Side-chain replacements in a minibinder against a Streptomyces TetR family protein

The target was a TetR family transcriptional regulator C-terminal domain-containing protein from Streptomyces.

Target sequence: MARIVHSLLPTDPELRQDWRLWQELWVRSLRDETTRVFAVDLYAQLHAWVGGAIEQGVASGEFRPADVDRLGTPVLALSDGYGIRLMLGDPTVDVDDVLAAIWRPVAEELGLPPDFPEI

Starting binder sequence: MKTIREIVFDYFEEQAKKLGVDLKKVNAKEAVREIKKKRGVYSRAIIILEFFEETGELEEFLKRR

Predicted structure:
């Protein structure tokens, strides 16, 4: 789960390059219906990826039973919002604080340690 | 001005070149699989590549090069 949170954000040079592609999709979706349809489908795949990881951890006993959709939606929403700020180089937004802010409520629901683990 | 598809195809070629995946020797499915493996991470951009592989658009792009 922690690796997913990390890879949803522009946390290193490779992921920043990936985020440039993601932001381009977003900008174009405002003006192009075909791009907007693709973006909606890609969000469905993101939700399936995050939800699948939660389900896997519940099935293995690593996570406490949880509502997958209830947890996955805020993770993706927060990562979208914070990712924009990190890409802008907003000096008020620190990557470690962002990781902690997204992780802590997820860890509480899943029965995991509250501090963002090393990965 | 580039379309979103052209930008995705440029990203695909850049990743293949950077990671040593020879696009002349593999199909799109194999190329995306190798890129995923060599990157070692799943990301928003890799999901975009998988989407365009599943639609057949990456394969069509490779055939037209």
């Amino acid at each position: 789960m922690a690796r997913i949170v990390h890879s949803l954000l522009p946390t290193d040079p490779e992921l920043r390059q990936d985020w440039r592609l993601w932001q381009e999709l977003w900008v174009r979706s405002l003006r192009d219906e075909t791009t907007r349809v693709f973006a909606v489908d890609l969000y469905a795949q993101l939700h399936a990826w995050v939800g699948g990881a939660i389900e896997q951890g519940v099935a293995s006993g690593e996570f406490r039973p949880a509502d997958v959709d209830r947890l996955g939606t805020p993770v993706l929403a927060l990562s979208d919002g914070y990712g924009i700020r990190l890409m802008l180089g907003d000096p008020t937004v620190d990557v470690d604080d962002v990781l902690a802010a997204i992780w802590r409520p997820v860890a509480e629901e899943l029965g995991l340690p509250p501090d963002f683990p090393e990965i | 001005m580039k379309t979103i598809r052209e930008i995705v195809f440029d990203y695909f070629e850049e990743q293949a070149k950077k990671l040593g995946v020879d696009l002349k020797k593999v199909n799109a499915k194999e190329a995306v699989r190798e890129i995923k493996k060599k990157r070692g991470v799943y990301s928003r951009a890799i999901i975009i590549l998988e989407f365009f592989e599943e639609t057949g658009e990456l394969e069509e792009f490779l055939k037209r090069r």

All structures were computer-generated, and the effects on binding were predicted from them rather than measured.

(1) Following I48H in the starting binder, the first baseline, predicted binding was greatly reduced. I48, in helix 3, had rested against target L21, W22 and L42. Histidine kept the latter two contacts but lost L21, and its polar ring probably suited this hydrophobic patch poorly. New contacts from binder I4 to target F38 and from binder Y11 to target D18 did not compensate, and I48 was retained.

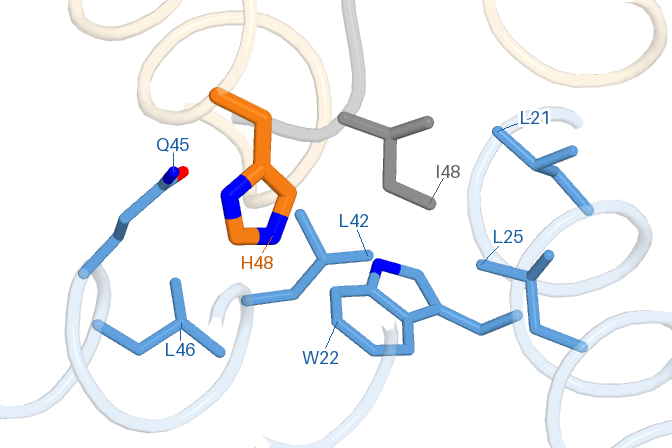
I48H beside target L21, W22 and L42, with the old side chain in gray, the new one in orange and target residues in blue. In every panel, a dashed line is a polar contact in that particular model; the text goes by what most predictions agree on, which may be fewer bonds.

(2) The computed affinity of the I4L/I7V/I48R mutant came out far behind the baseline. In helix 1, I4 had contacted target E24, L25 and R28, and I7 had met target E24. The mutant could not be placed reliably, so its contacts were unknown. A charge at the hydrophobic site of binder residue 48 was a plausible cause, although the three replacements were not separated. None was kept.

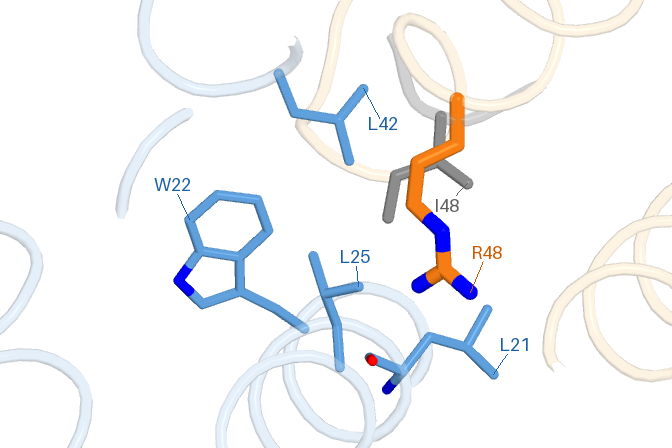
I48R with target L21, W22, L25 and L42.

(3) For Q15V, predicted affinity was sharply down. Q15, in helix 1, had only grazed target Q17, and valine made no persistent contact. Elsewhere, binder E14 lost its hydrogen bond to target Q17 and binder I47 lost target W49, while binder Y11 gained contacts with target Q17 and D18. These indirect shifts did not clearly explain so large a penalty. The baseline was unchanged.

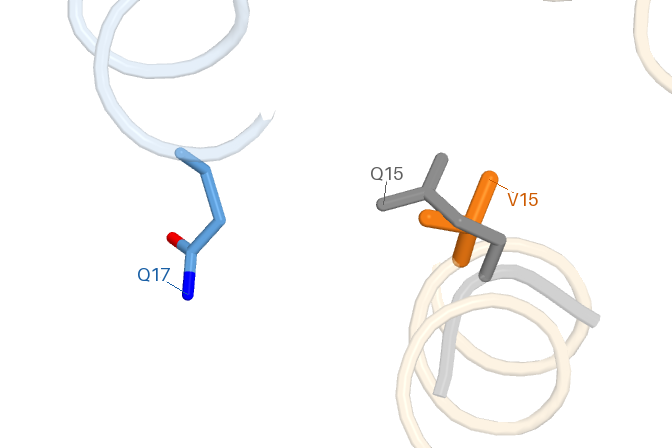
Q15V with target Q17.

(4) For modelled binding, R44N/I48V/F51H was harmful. All three positions lay in helix 3. R44 had formed a salt bridge with target D80, hydrogen-bonded to target S79 and the L8 backbone, and lain against target W19 and W22; the short, neutral asparagine kept only W22. V48 lost target W22, and H51 lost target D41. Loss of the arginine network was a likely contributor, though it was not isolated, and the mutant was discarded.

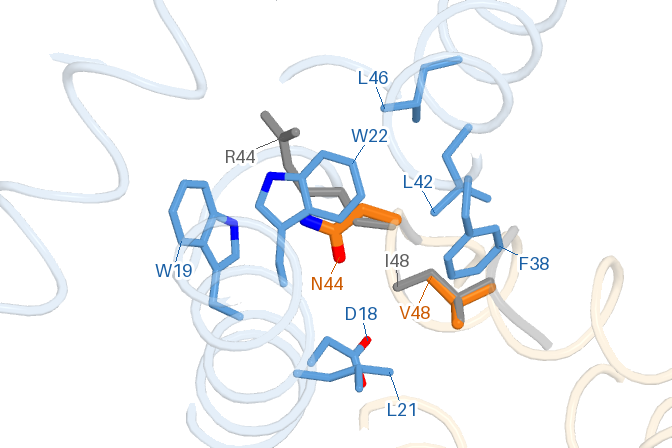
R44N and I48V with target W19, L21, W22 and L42.

(5) Built from the baseline, the R39N mutant was predicted to be much the weaker binder. R39, in helix 2, had formed salt bridges with target E14 and D18. No dependable binding arrangement emerged for the mutant, suggesting that this acidic pair needed the charge and reach of arginine, both of which asparagine lacked. R39 was retained.

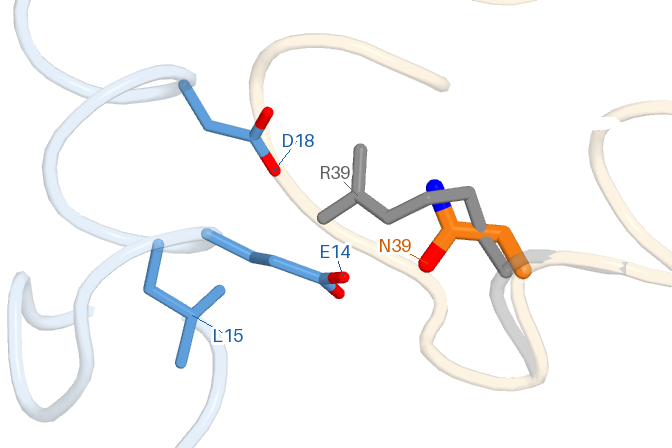
R39N with target E14, L15 and D18.

(6) Following Y42Q, predicted binding was enhanced. In the loop before helix 3, both tyrosine and glutamine made a backbone hydrogen bond to target S7 and leaned on target W49. An aromatic ring was thus unnecessary for these contacts, but they did not explain the gain. This mutant became the baseline.

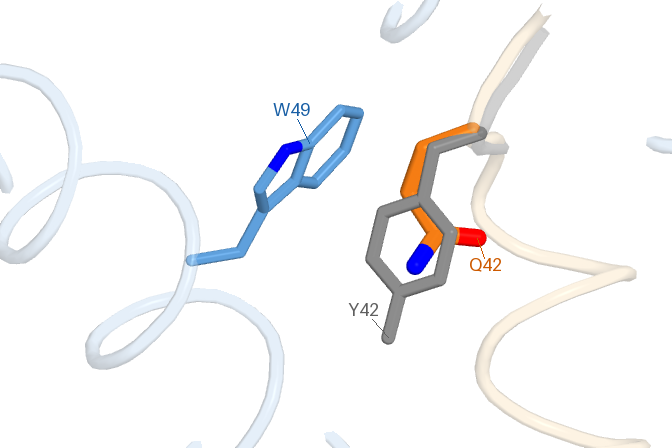
Y42Q with target W49.

(7) Set against the new baseline, the expected affinity of K38R came out about even. Neither lysine nor arginine at this helix 2 position engaged the target consistently, so a replacement that preserved the positive charge presumably had little to alter. K38 stayed in place.

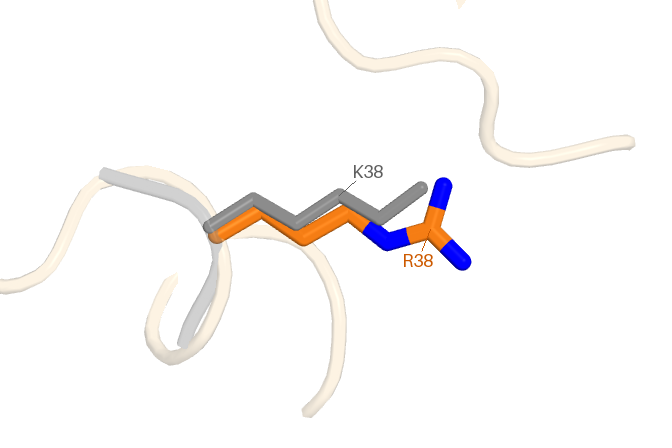
K38R, with no target residue near enough to be drawn.

(8) For I4V/K18Y/I47L, computed affinity was markedly down. In helix 1, the smaller V4 lost target E24 and L25, kept R28 and picked up T35. K18 had formed a salt bridge with target E14 and a hydrogen bond with target Q17, whereas the uncharged Y18 merely brushed that glutamate. In helix 3, L47 held target L46 but lost Q45 and W49. Any of these losses could have contributed, and the replacements were dropped.

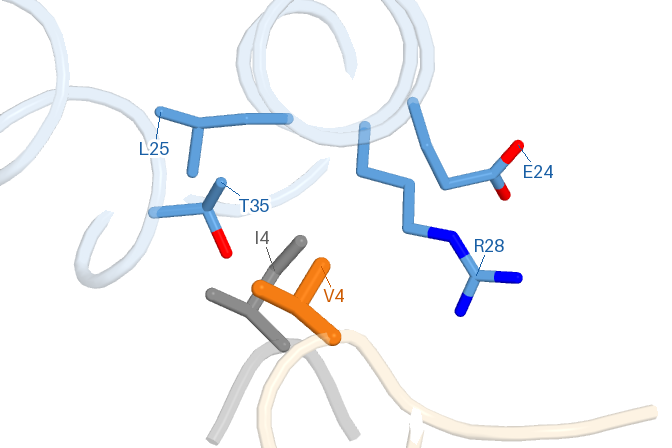
I4V with target E24, L25, R28 and T35.

(9) The I4F mutant, made from the baseline, was predicted to be the stronger binder. Near the start of helix 1, phenylalanine preserved the contacts with target E24 and L25 and exchanged R28 for T35. Binder R44 also gained a contact with target L46. The larger nonpolar side chain may have covered the surface around target L25 more fully. I4F was carried forward with Y42Q.

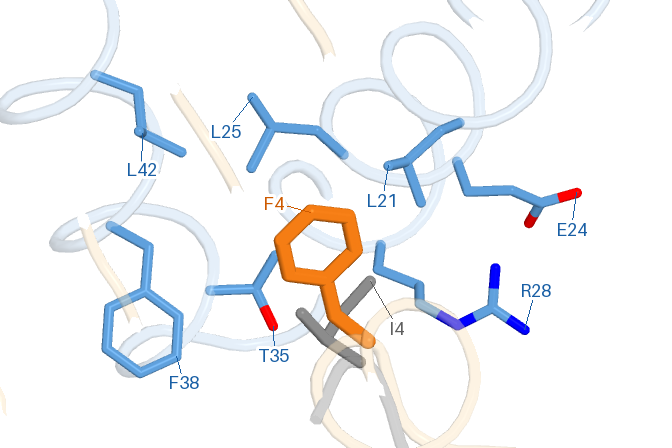
I4F with target E24, L25, R28, T35 and F38.

(10) For predicted binding, L19H/I47F/F51S was beneficial. In helix 1, H19 hydrogen-bonded to target E14, where leucine had made no lasting contact. In helix 3, F47 presented a larger surface to the same target residues, Q45, L46 and W49. S51 gave up target D41 and L42, kept F38 and added a hydrogen bond to Q45. Binder F4 meanwhile left target T35 and gained L21, R28 and F38, while binder R5 and I7 lost target F38 and R28, respectively. New hydrogen bonds and fuller aromatic packing may both have helped, but no single replacement could be credited. All three entered the baseline.

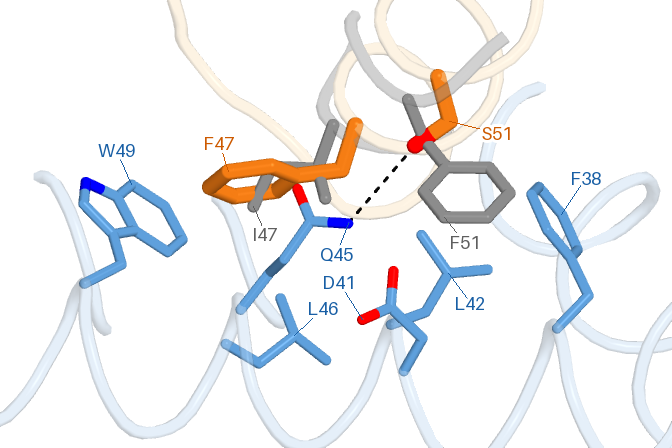
I47F and F51S with target F38, Q45, L46 and W49.

(11) Following Q15F/Q42R/A45H, modelled binding was greatly reduced. Binder Q15 by now hydrogen-bonded to target E14, a bond that phenylalanine replaced with simple packing. In the loop, R42 kept the contacts with target S7 and W49. In helix 3, A45 had touched only target D18, and histidine reached L21 as well. The lost bond or crowding at position 45 may have been responsible. The baseline stood.

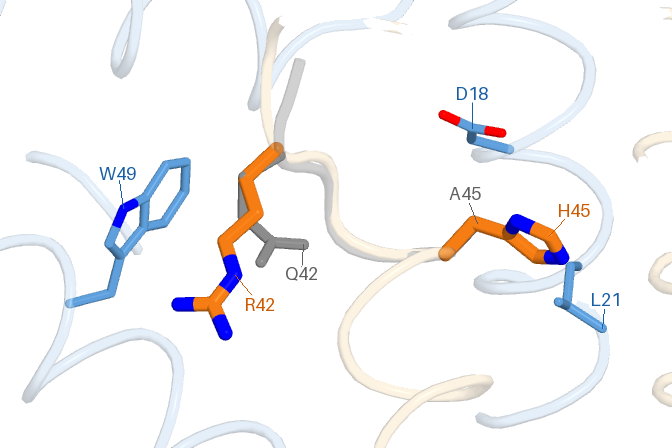
Q42R and A45H with target D18, L21 and W49.

(12) The predicted affinity of K18R/A45V/S51A fell behind that of the baseline. R18 traded a hydrogen bond with target Q17 for packing and a salt bridge with target E14. V45 extended beyond target D18 to L21 and W22, and A51, lacking a hydroxyl, kept target F38 but lost the bond to Q45. The forfeited bonds or the added bulk at position 45 possibly outweighed the new contacts. The mutant was set aside.

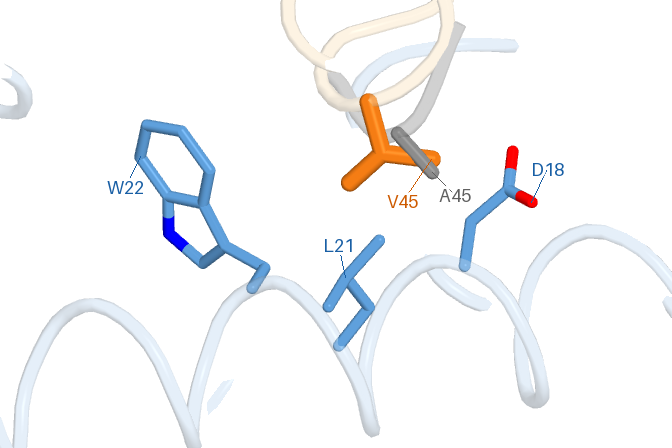
A45V with target D18, L21 and W22.

(13) For S51K, computed affinity was essentially flat. Lysine stayed against target F38 and formed a salt bridge with target D41 in place of the hydrogen bond to Q45, while binder K18 gained a contact with target E14. One polar interaction appeared to substitute for another at this part of helix 3. S51 was retained.

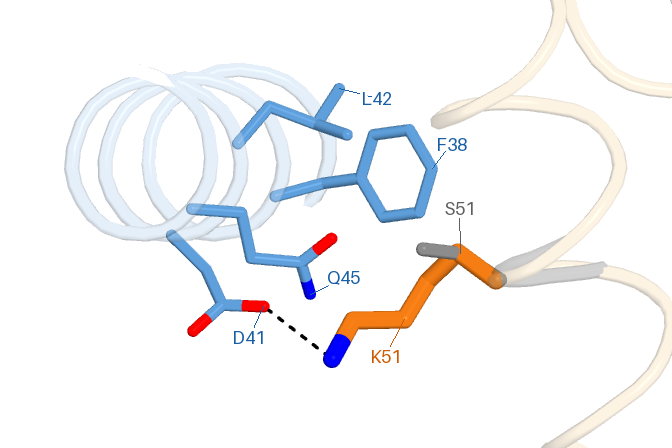
S51K with target F38, D41, L42 and Q45.

(14) Q15N/A45Y/I48P was predicted to be very harmful to binding. The shorter N15 lost the hydrogen bond to target E14. Binder residue 45 moved from target D18 to R28 and R31, and residue 48 from target L21, F38 and L42 to E24. Binder F4 and E14 also lost contacts. The binder had evidently shifted, perhaps because tyrosine did not fit the alanine site or because proline distorted helix 3. None of the replacements was adopted.

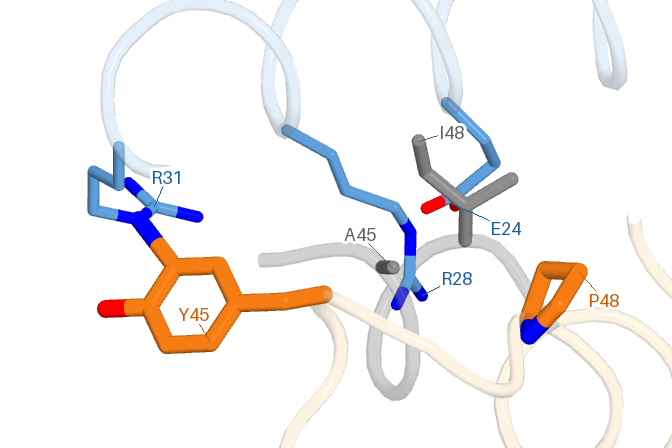
I48P and A45Y with target E24, R28 and R31, the old binder superimposed on the new pose.

(15) Derived from the baseline, the E14F mutant was expected to bind about equally well. Binder E14, in helix 1, had hydrogen-bonded to target Q17, and phenylalanine lay against that residue instead. Binder K18 also gained a contact with target E14. The hydrogen bond seemed either dispensable or offset by the new packing. The glutamate was kept.

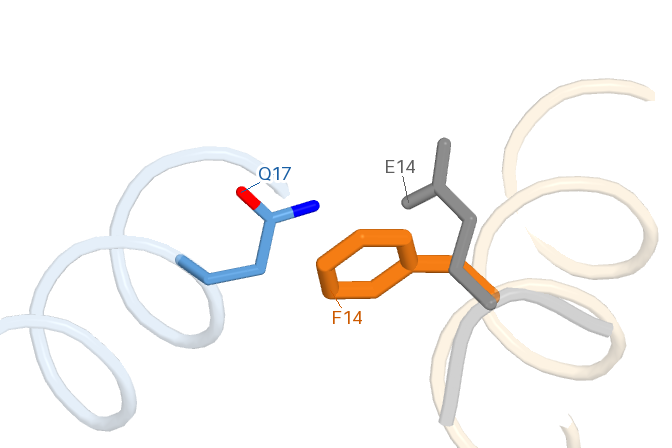
Binder E14F with target Q17.

(16) Following F47V, predicted binding was reduced. In helix 3, valine maintained target Q45 and L46 and added L42, but no longer reached W49. Binder R44 lost target L46, while binder K18 gained target E14. This single replacement suggested that a large side chain reaching the tryptophan mattered at position 47, and F47 remained.

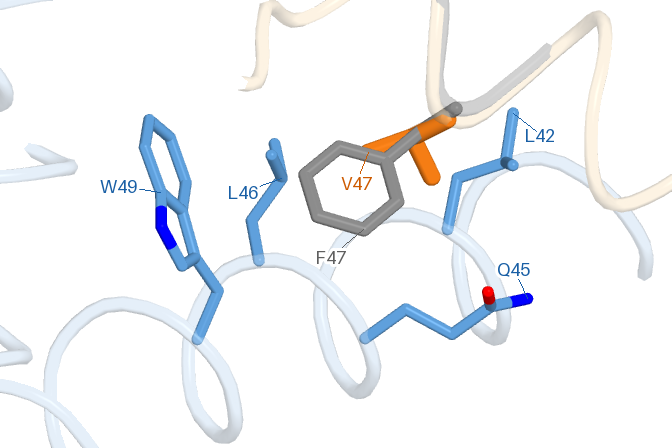
F47V with target L42, Q45, L46 and W49.

(17) The modelled affinity of K2Q came out roughly level with the baseline. This residue in the N-terminal loop hydrogen-bonded to target R28 through its backbone both before and after, which probably made the side chain unimportant. Binder K18 again gained a contact with target E14. The replacement was not carried forward.

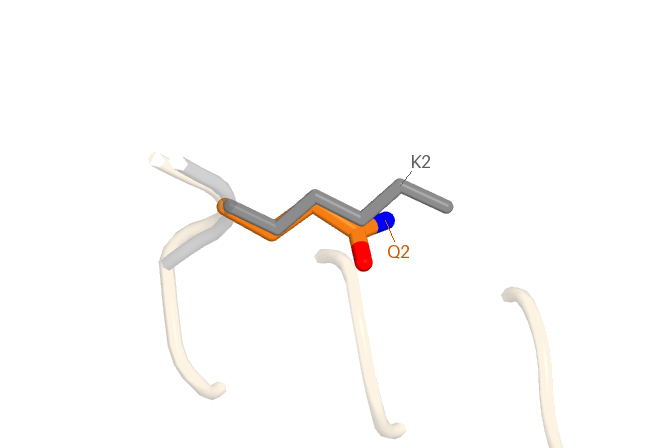
K2Q, with no target residue close enough to be shown.

(18) For M1I/R44F/F52Y, predicted affinity was steeply down. The terminal M1 had scarcely met target R28, and F52 in helix 3 had contacted target F38. The mutant yielded no trustworthy complex from which to read new contacts. Phenylalanine could not supply the polar bonds of R44 to target L8, S79 and D80, a likely cause consistent with mutant 4, although R44 was never replaced alone. The baseline was retained.

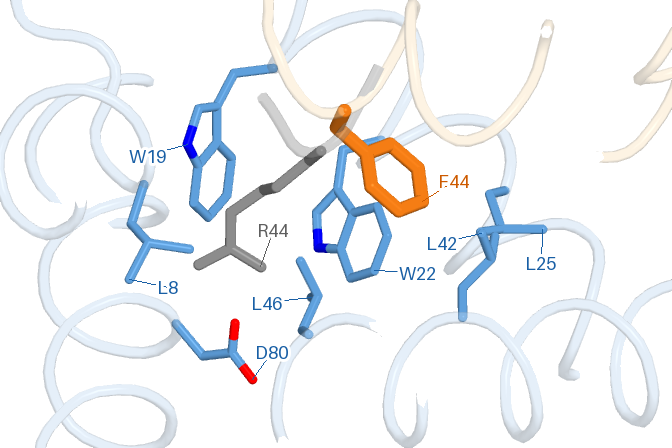
R44F with target L8, W19, W22 and D80, the mutant superimposed on the earlier design's pose.

The best design overall was mutant 10, which carried I4F, L19H, Y42Q, I47F and F51S. It was predicted to bind far better than the starting binder, and its interface was modelled with confidence.

Final binder sequence: MKTFREIVFDYFEEQAKKHGVDLKKVNAKEAVREIKKKRGVQSRAIFILESFEETGELEEFLKRR

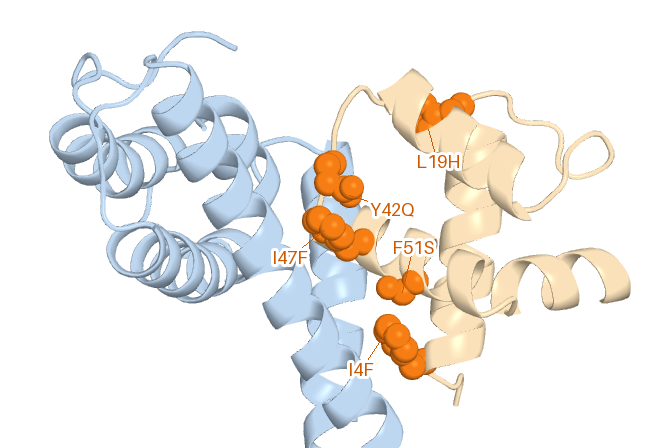
The final complex, with the target in pale blue, the binder in pale orange and side chains differing from the start as orange spheres.

Taken together, the predictions favored a binder that met the target's acidic sites with long cationic side chains: R39 for target E14 and D18, and probably R44 for target D80 and its neighbors. They favored nonpolar packing from phenylalanine at position 4 near target L25, phenylalanine at 47 against target L46 and W49, and isoleucine at 48 against target L21 and L42. Hydrogen-bond donors at binder positions 15, 18 and 19 suited target E14 and Q17, although only position 15 was tested alone. Glutamine was preferred to tyrosine at binder position 42, position 51 accepted serine or lysine, and positions 2, 14 and 38 tolerated the replacements tried. The predictions argued against removing either key arginine, replacing Q15, shrinking residue 47 or putting a polar or charged residue at 48. On the evidence of combined replacements only, they also disfavored proline at 48 and side chains larger than alanine at 45.